The target is polyphosphate kinase from Flavobacteriaceae, possibly a single domain of it: MALITKKEYNRDLSWLRFNHRVLQEAADDRNPLVERLKFLAIFSSNLDEFFKVRVSEIRKIKELDKPLRKKLITKPNRLLAKIKTQVDLQQKEFGKIFYTILLPALEKEDIFFKNIHELNDEGLAFAKAYYKKSQTPF

The starting nanobody, numbered sequentially like the target: QVQLVESGGGLVQAGGSLRLSCAASGFTALPPEVAWYRQAPGKEREWVAAIEGLRGDTKYADSVKGRFTISRDNAKNTVYLQMNSLKPEDTAVYYCYVYSLRDYWGQGTQVTVSA

Predicted complex (target, then binder):
């Protein structure tokens, strides 16, 4: 992979690669359950901030006159498409980690602290809130 | 509002030690890396050390390797630079730096090492 092709998007795409590593820590069963939940929360918060700061700025730059726009970002639509691809892949992975790994582990832990009846309701509400948040369209 | 506040600078004799602190506040995202830079009078700002935000891997400039140690306390959102065996060449303003979607710099703290 050529260094030049990574330079212009190094900051945004590299940041998404970092956030992917945060997500992978939640999938790592060598981490305690509480830490894995913390990593999912960090991933979600990081991604929200990325949208508020970087995607918002790129969209604003798209609205500028062409000469000024090119001084700031070359090919902003191509950058946004690459961002969308990575975010879509990471959001799919988030769902897999949450539903296939963490939900079963949460059921085990909640047995110690909650009524079995309420465990299902509270666990499901938490999972639905995180899942809906992570599926926000680009 | 994001803030980086350095502290711990001062005057010290050669061979001495100082510990710099960089207190971070207002970040809503985990920063990928926290770094220290320094700038001596009449020179360009140079990278000194960095600590990676997720696993805490550390890196050092050759000029400080073995003498400086970067570390962090996540509970306090603070990164430290332990500077041992200080030399007059280490005299500089030391800056904390974070890239987290934007560039953030602290105001700097003066370190002066006398012969």
């Amino acid at each position: 992979m050529a260094l030049i092709t990574k330079k212009e998007y190094n900051r945004d795409l590299s940041w998404l690669r970092f956030n992917h590593r945060v997500l992978q820590e939640a999938a790592d069963d060598r981490n305690p359950l509480v830490e894995r939940l913390k990593f999912l929360a960090i991933f979600s918060s990081n991604l929200d901030e990325f949208f508020k700061v970087r995607v918002s700025e790129i969209r604003k730059i798209k609205e500028l006159d062409k000469p000024l726009r090119k001084k700031l970002i070359t090919k902003p639509n191509r950058l946004l498409a690459k961002i969308k691809t990575q975010v879509d892949l990471q959001q799919k992975e988030f769902g897999k980690i949450f539903y296939t790994i963490l939900l079963p582990a949460l059921e085990k832990e909640d047995i110690f602290f909650k009524n079995i009846h309420e465990l299902n309701d509270e666990g499901l509400a938490f999972a639905k809130a995180y899942y809906k948040k992570s599926q926000t369209p680009f | 509002q994001v803030q980086l506040v350095e502290s711990g600078g001062g005057l010290v004799q050669a061979g001495g030690s100082l510990r710099l602190s960089c207190a971070a506040s207002g970040f809503t995202a985990l920063p990928p890396e926290v770094a220290w830079y320094r700038q001596a009078p009449g020179k360009e700002r140079e990278w000194v050390a960095a600590i990676e935000g997720l696993r805490g891997d550390t890196k050092y400039a050759d000029s400080v390797k073995g003498r400086f140690t970067i570390s962090r306390d996540n509970a306090k959102n603070t990164v430290y630079l332990q500077m041992n065996s200080l030399k007059p060449e280490d005299t500089a303003v030391y800056y904390c730096y974070v890239y987290s979607l934007r560039d953030y710099w602290g105001q700097g703290t003066q370190v002066t090492v006398s012969a």

All structures here are computed, and each gain, loss or tie in binding is a prediction rather than a measurement.

The first variant combines T28I in CDR1 with E52S in CDR2 and is predicted to diminish binding sharply. In the starting design, the binder's T28 hydrogen-bonds to the target's E49 and, through its backbone, to S45, while E52 forms a salt bridge with the target's R21. Isoleucine has no hydroxyl and serine no charge, so either edit could be costly, but the variant cannot be placed reliably on the target. The starting design remains the baseline.

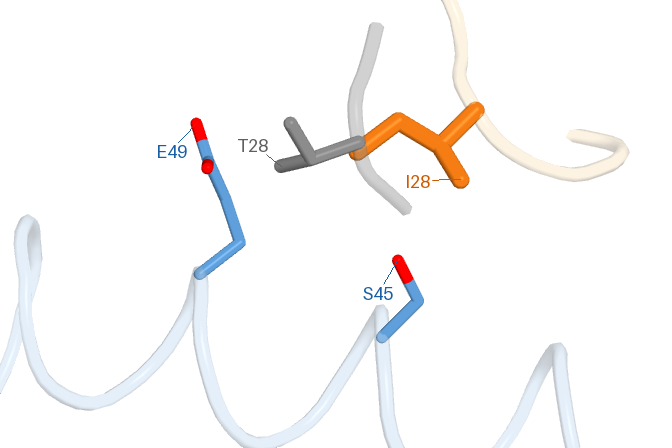
T28I near the target's S45 and E49, with the old side chain in gray, the new one in orange and target residues in blue. Throughout, dashed lines are the polar contacts of just the one model drawn; some don't hold up in repeat predictions, and the text doesn't count them.

With L54I in CDR2 and S100G in CDR3, computed binding goes up. I54 covers the same largely hydrophobic target patch as leucine: F18, R21, V22, E25 and F39. S100 had no consistent contact, whereas G100 makes a backbone hydrogen bond to the target's R11. The binder's R102 gains one to R11 too, and its P32 now reaches the target's W15. Glycine may let CDR3 settle closer, though the edits are not tested separately. Both enter the baseline.

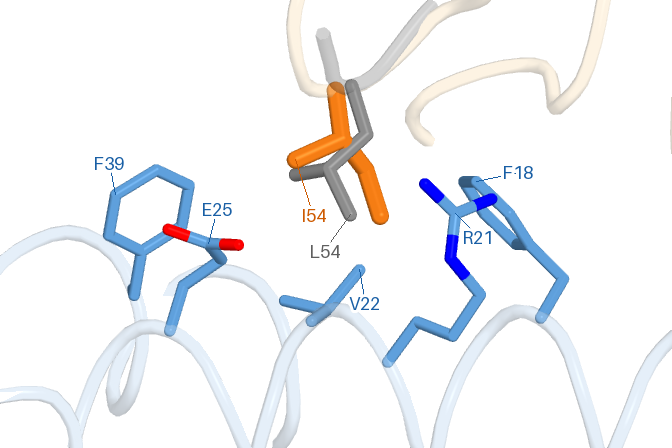
L54I with the target's F18, R21, V22, E25 and F39.

P32F in CDR1 is expected to hurt binding. Phenylalanine keeps proline's contacts with the target's W15 and F18 and adds S14. In CDR2, however, I54 loses the target's F39, and R55 loses a salt bridge to the target's D28. The bulky ring probably pushes the neighboring loop out of place, and the edit is dropped.

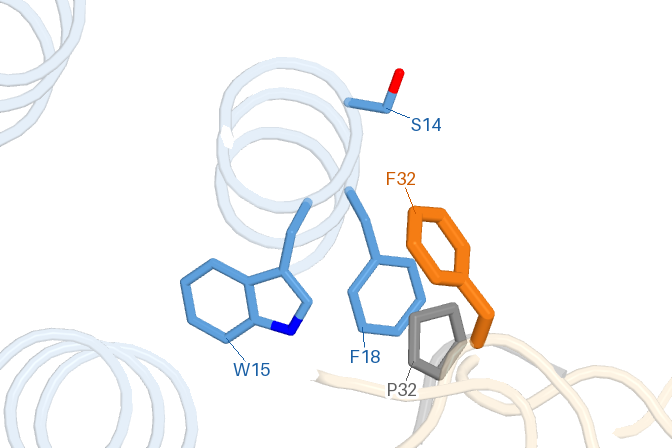
P32F beside the target's S14, W15 and F18.

Pairing R102K with D103A in CDR3 is expected to reduce affinity greatly. In the baseline, R102 forms a salt bridge with the target's E57 despite lying near the positive R54, and D103 forms one with the target's R11. Lysine keeps the charge with a shorter reach, while alanine removes the acid altogether. With no dependable model of the complex, the cause stays open, and neither edit is kept.

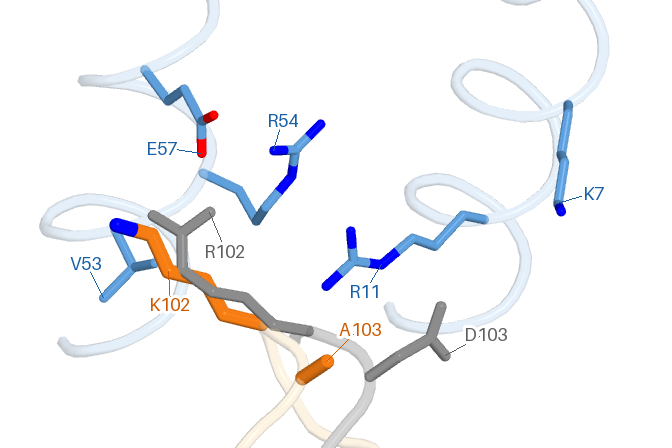
R102K and D103A with the target's K7, R11, V53, R54 and E57.

Computed binding goes down steeply for T28V with L101Q. Valine lacks the hydroxyl that T28 offers the target's E49. Glutamine puts a polar amide where L101 nestles among the target's W15, E49, F50, V53 and R54. Burying that amide in a mostly greasy pocket is a plausible penalty, but there is no trustworthy bound structure to check. The baseline stands.

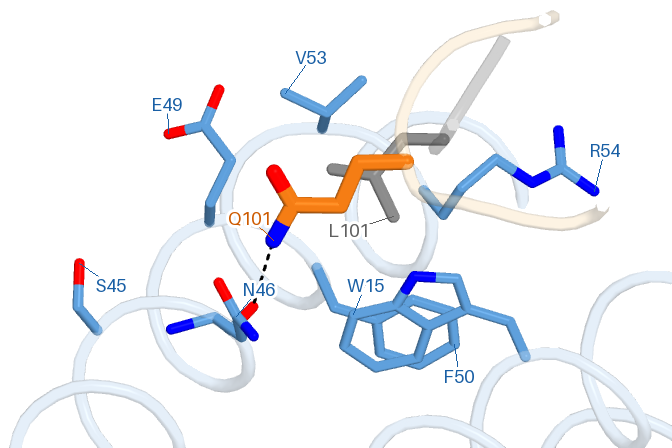
L101Q among target residues including W15, E49, F50, V53 and R54.

L101M with R102Y leaves predicted binding about the same. Methionine, another flexible hydrophobic residue, fills the pocket leucine occupied. Tyrosine keeps the backbone hydrogen bond to the target's R11, lies against V53 and R54, and hydrogen-bonds to R54 and E57. Those contacts, plus relief from having two arginines close together, may offset the lost salt bridge. The baseline keeps L101 and R102.

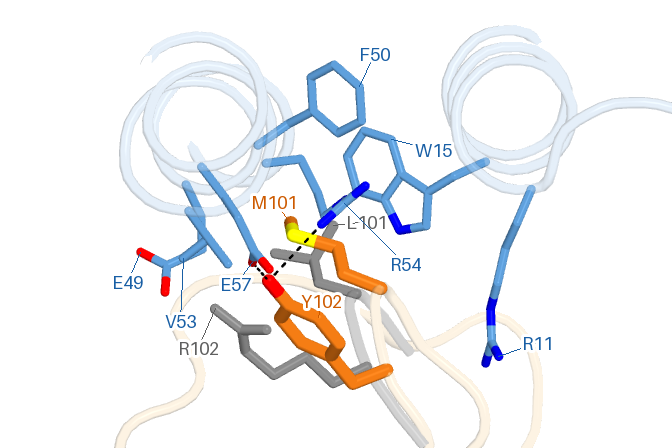
L101M and R102Y with the target's R11, W15, E49, F50, V53, R54 and E57.

G100N together with L101Q is predicted to diminish binding severely, so both are discarded. Asparagine adds a side chain where the G100 backbone meets the target's R11, and glutamine again replaces the leucine next to the target's W15 and F50. The binding mode is too uncertain to read. Two large drops now share L101Q, which makes it the likelier cause, although it never appears alone.

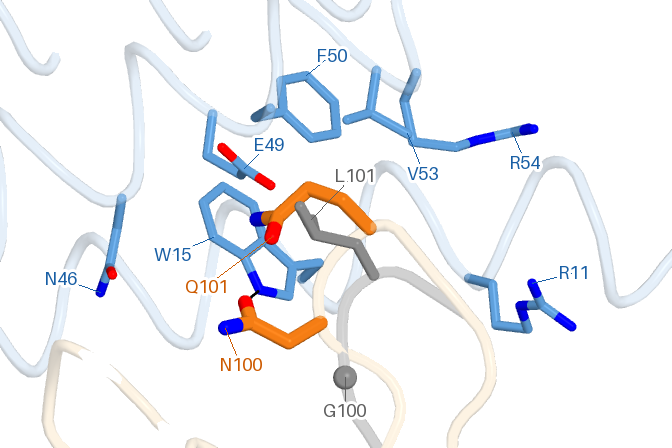
G100N and L101Q near target residues including R11, W15 and F50.

The variant with P31F in CDR1 and Y99I in CDR3 is expected to hurt binding badly. Position 31 only grazes the target's F18 as either residue, so the new ring adds little. Y99 rested against the target's R11, but isoleucine holds no lasting contact. CDR1 also loosens: T28 and A29 lose the target's E49, and L30 loses its backbone hydrogen bond to N46. Either edit could be responsible, and neither is retained.

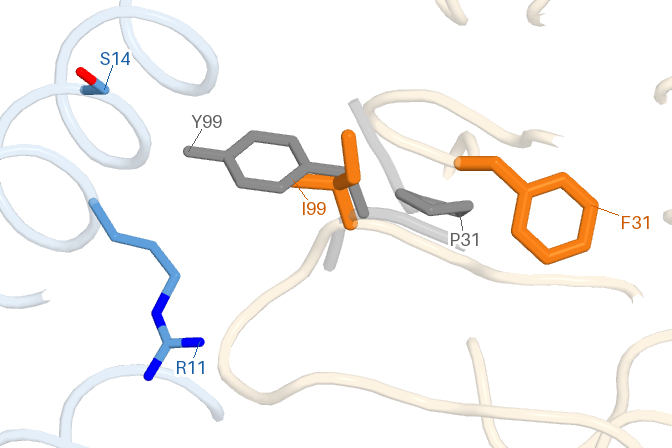
Y99I and P31F, shown with the target's R11 and S14.

For Y99S alone, computed binding goes down. Serine hydrogen-bonds to the target's R11 where tyrosine lay against it, and the binder's E52 loses its salt bridge to the target's R21. A broad aromatic face seems to suit that arginine better than a small hydroxyl does, and it may help hold the whole binder in position. Y99 stays.

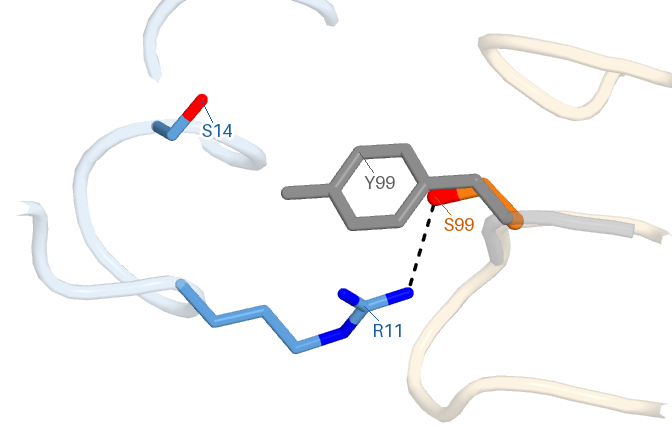
Y99S next to the target's R11 and S14.

L30Y in CDR1 is expected to reduce affinity. Tyrosine keeps the backbone hydrogen bond to the target's N46 and leans on that residue, but gives up leucine's hydrophobic contacts with F18 and I42. The binder shifts: its Y97 picks up the target's I4, while A29 loses N46 and E49, and P32 loses W15. The ring is probably too large for leucine's niche, so the baseline is unchanged.

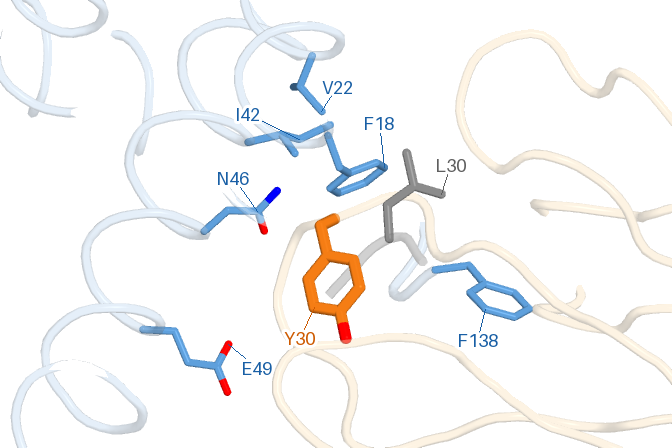
L30Y among target residues including F18, I42 and N46.

Combining L101A with R102L is predicted to diminish binding drastically. Alanine is too short to fill the pocket by the target's W15, F50 and V53, and leucine at 102 can offer the target's E57 neither a salt bridge nor a hydrogen bond. These explanations rest on chemistry alone, since no convincing complex emerges. Both edits are set aside.

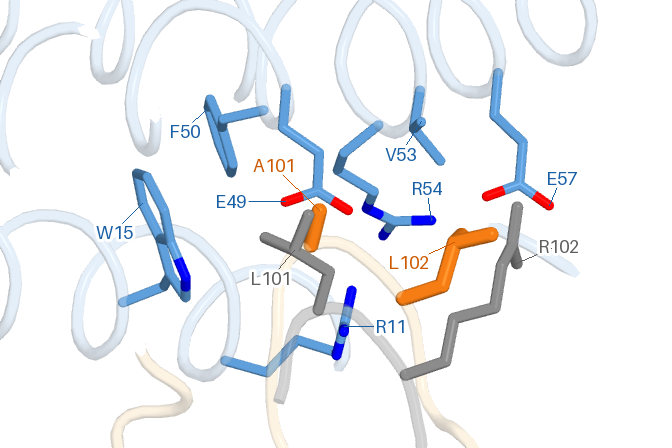
L101A and R102L with the target's R11, W15, E49, F50, V53, R54 and E57.

P32A is predicted to boost binding and joins the baseline. Alanine still touches the target's F18 but no longer reaches W15, while the binder's T28 gains close contact with the target's E49. The contacts alone hardly explain the gain. Taken with the phenylalanine result, it suggests that a small residue, free of proline's backbone constraint, lets CDR1 sit more comfortably.

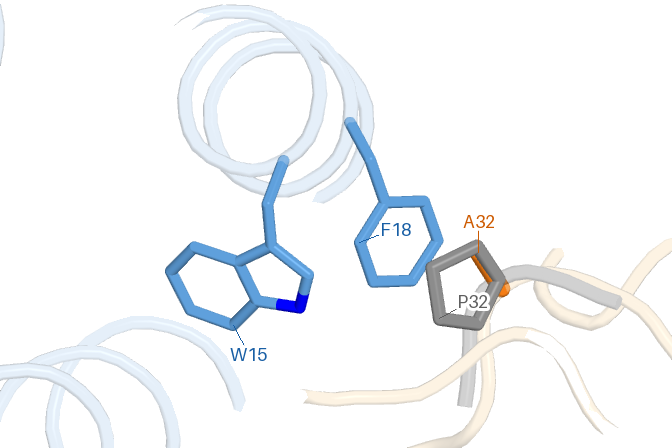
P32A beside the target's W15 and F18.

With E52D and I54K, both in CDR2, computed binding goes down a long way. Aspartate shortens the acid that pairs with the target's R21. Lysine brings a positive charge to the patch around the target's F18, V22 and F39, close to R21, which looks unfavorable even with E25 nearby. The variant has no reliable placement to confirm this and is not carried forward.

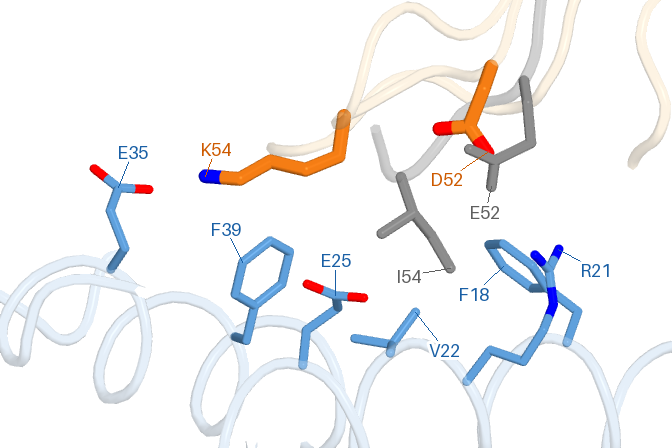
I54K and E52D laid onto the baseline's pose, with target residues including F18, R21, V22, E25 and F39.

T28K with E52D is expected to enhance affinity, and both edits are adopted. D52 keeps the salt bridge to the target's R21, which points to I54K as the likely problem in the previous variant. K28 gives up threonine's hydrogen bond to the target's E49 but still lies against it, so that bond appears dispensable. Opposite charges may help here, though no salt bridge is modelled, and neither edit can be credited alone.

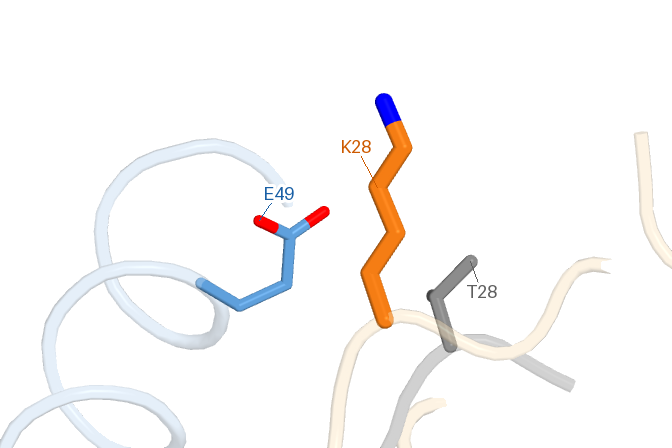
T28K next to the target's E49.

G100P with D103P is expected to hurt binding, and the baseline holds. The backbone hydrogen bond at 100 moves from the target's R11 to W15, and P103 only brushes R11 where aspartate formed a salt bridge. The binder's Y99 also loses a hydrogen bond to the target's S14, and A29 loses N46 and E49. The prolines probably stiffen CDR3 into a less suitable shape while weakening its hold on R11.

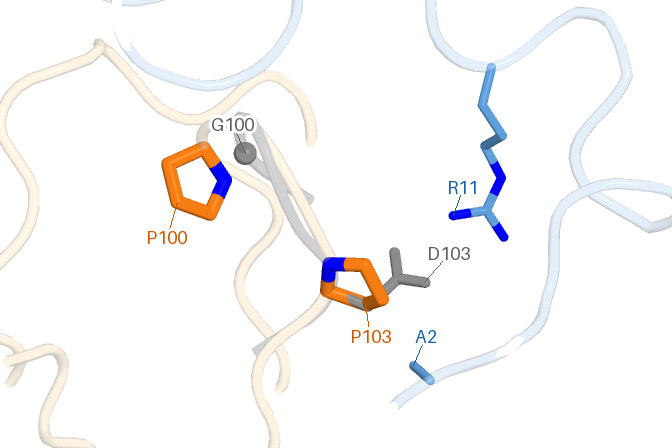
G100P and D103P with the target's A2 and R11.

The best design overall carries T28K, P32A, E52D, L54I and S100G. It has a confidently modelled interface and is predicted to bind far better than the start: QVQLVESGGGLVQAGGSLRLSCAASGFKALPAEVAWYRQAPGKEREWVAAIDGIRGDTKYADSVKGRFTISRDNAKNTVYLQMNSLKPEDTAVYYCYVYGLRDYWGQGTQVTVSA

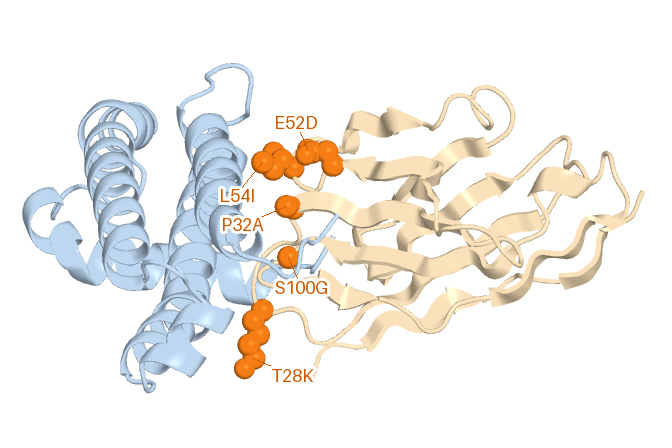
The final complex, with the target in pale blue, the binder in pale orange and side chains that differ from the start as orange spheres.

Against this target, the predictions favor hydrophobic, nonaromatic side chains at three binder positions. Leucine at 30 fits against the target's F18 and I42, isoleucine at 54 covers F18, V22 and F39, and leucine or perhaps methionine at 101 fills the pocket by W15, F50 and V53. Position 32 does best with a small residue.

Around these anchors, the favored design answers the target's charges. An acid at binder position 52 meets R21, R55 meets E25 and D28, K28 lies by E49, and arginine at 102 reaches E57, with tyrosine a possible substitute. The target's R11 is held by the Y99 ring, the D103 acid and the backbone from G100 to R102. The binder's framework residues A24, N74, N77 and V79 also touch the target's F138, but no variant tests them.

The predictions argue against aromatic bulk at 30 or 32 and against giving up Y99. Less certainly, since these edits come in pairs, they also disfavor a charge at 54, a polar or tiny residue at 101, removing the acids at 52 and 103, and prolines at 100 and 103.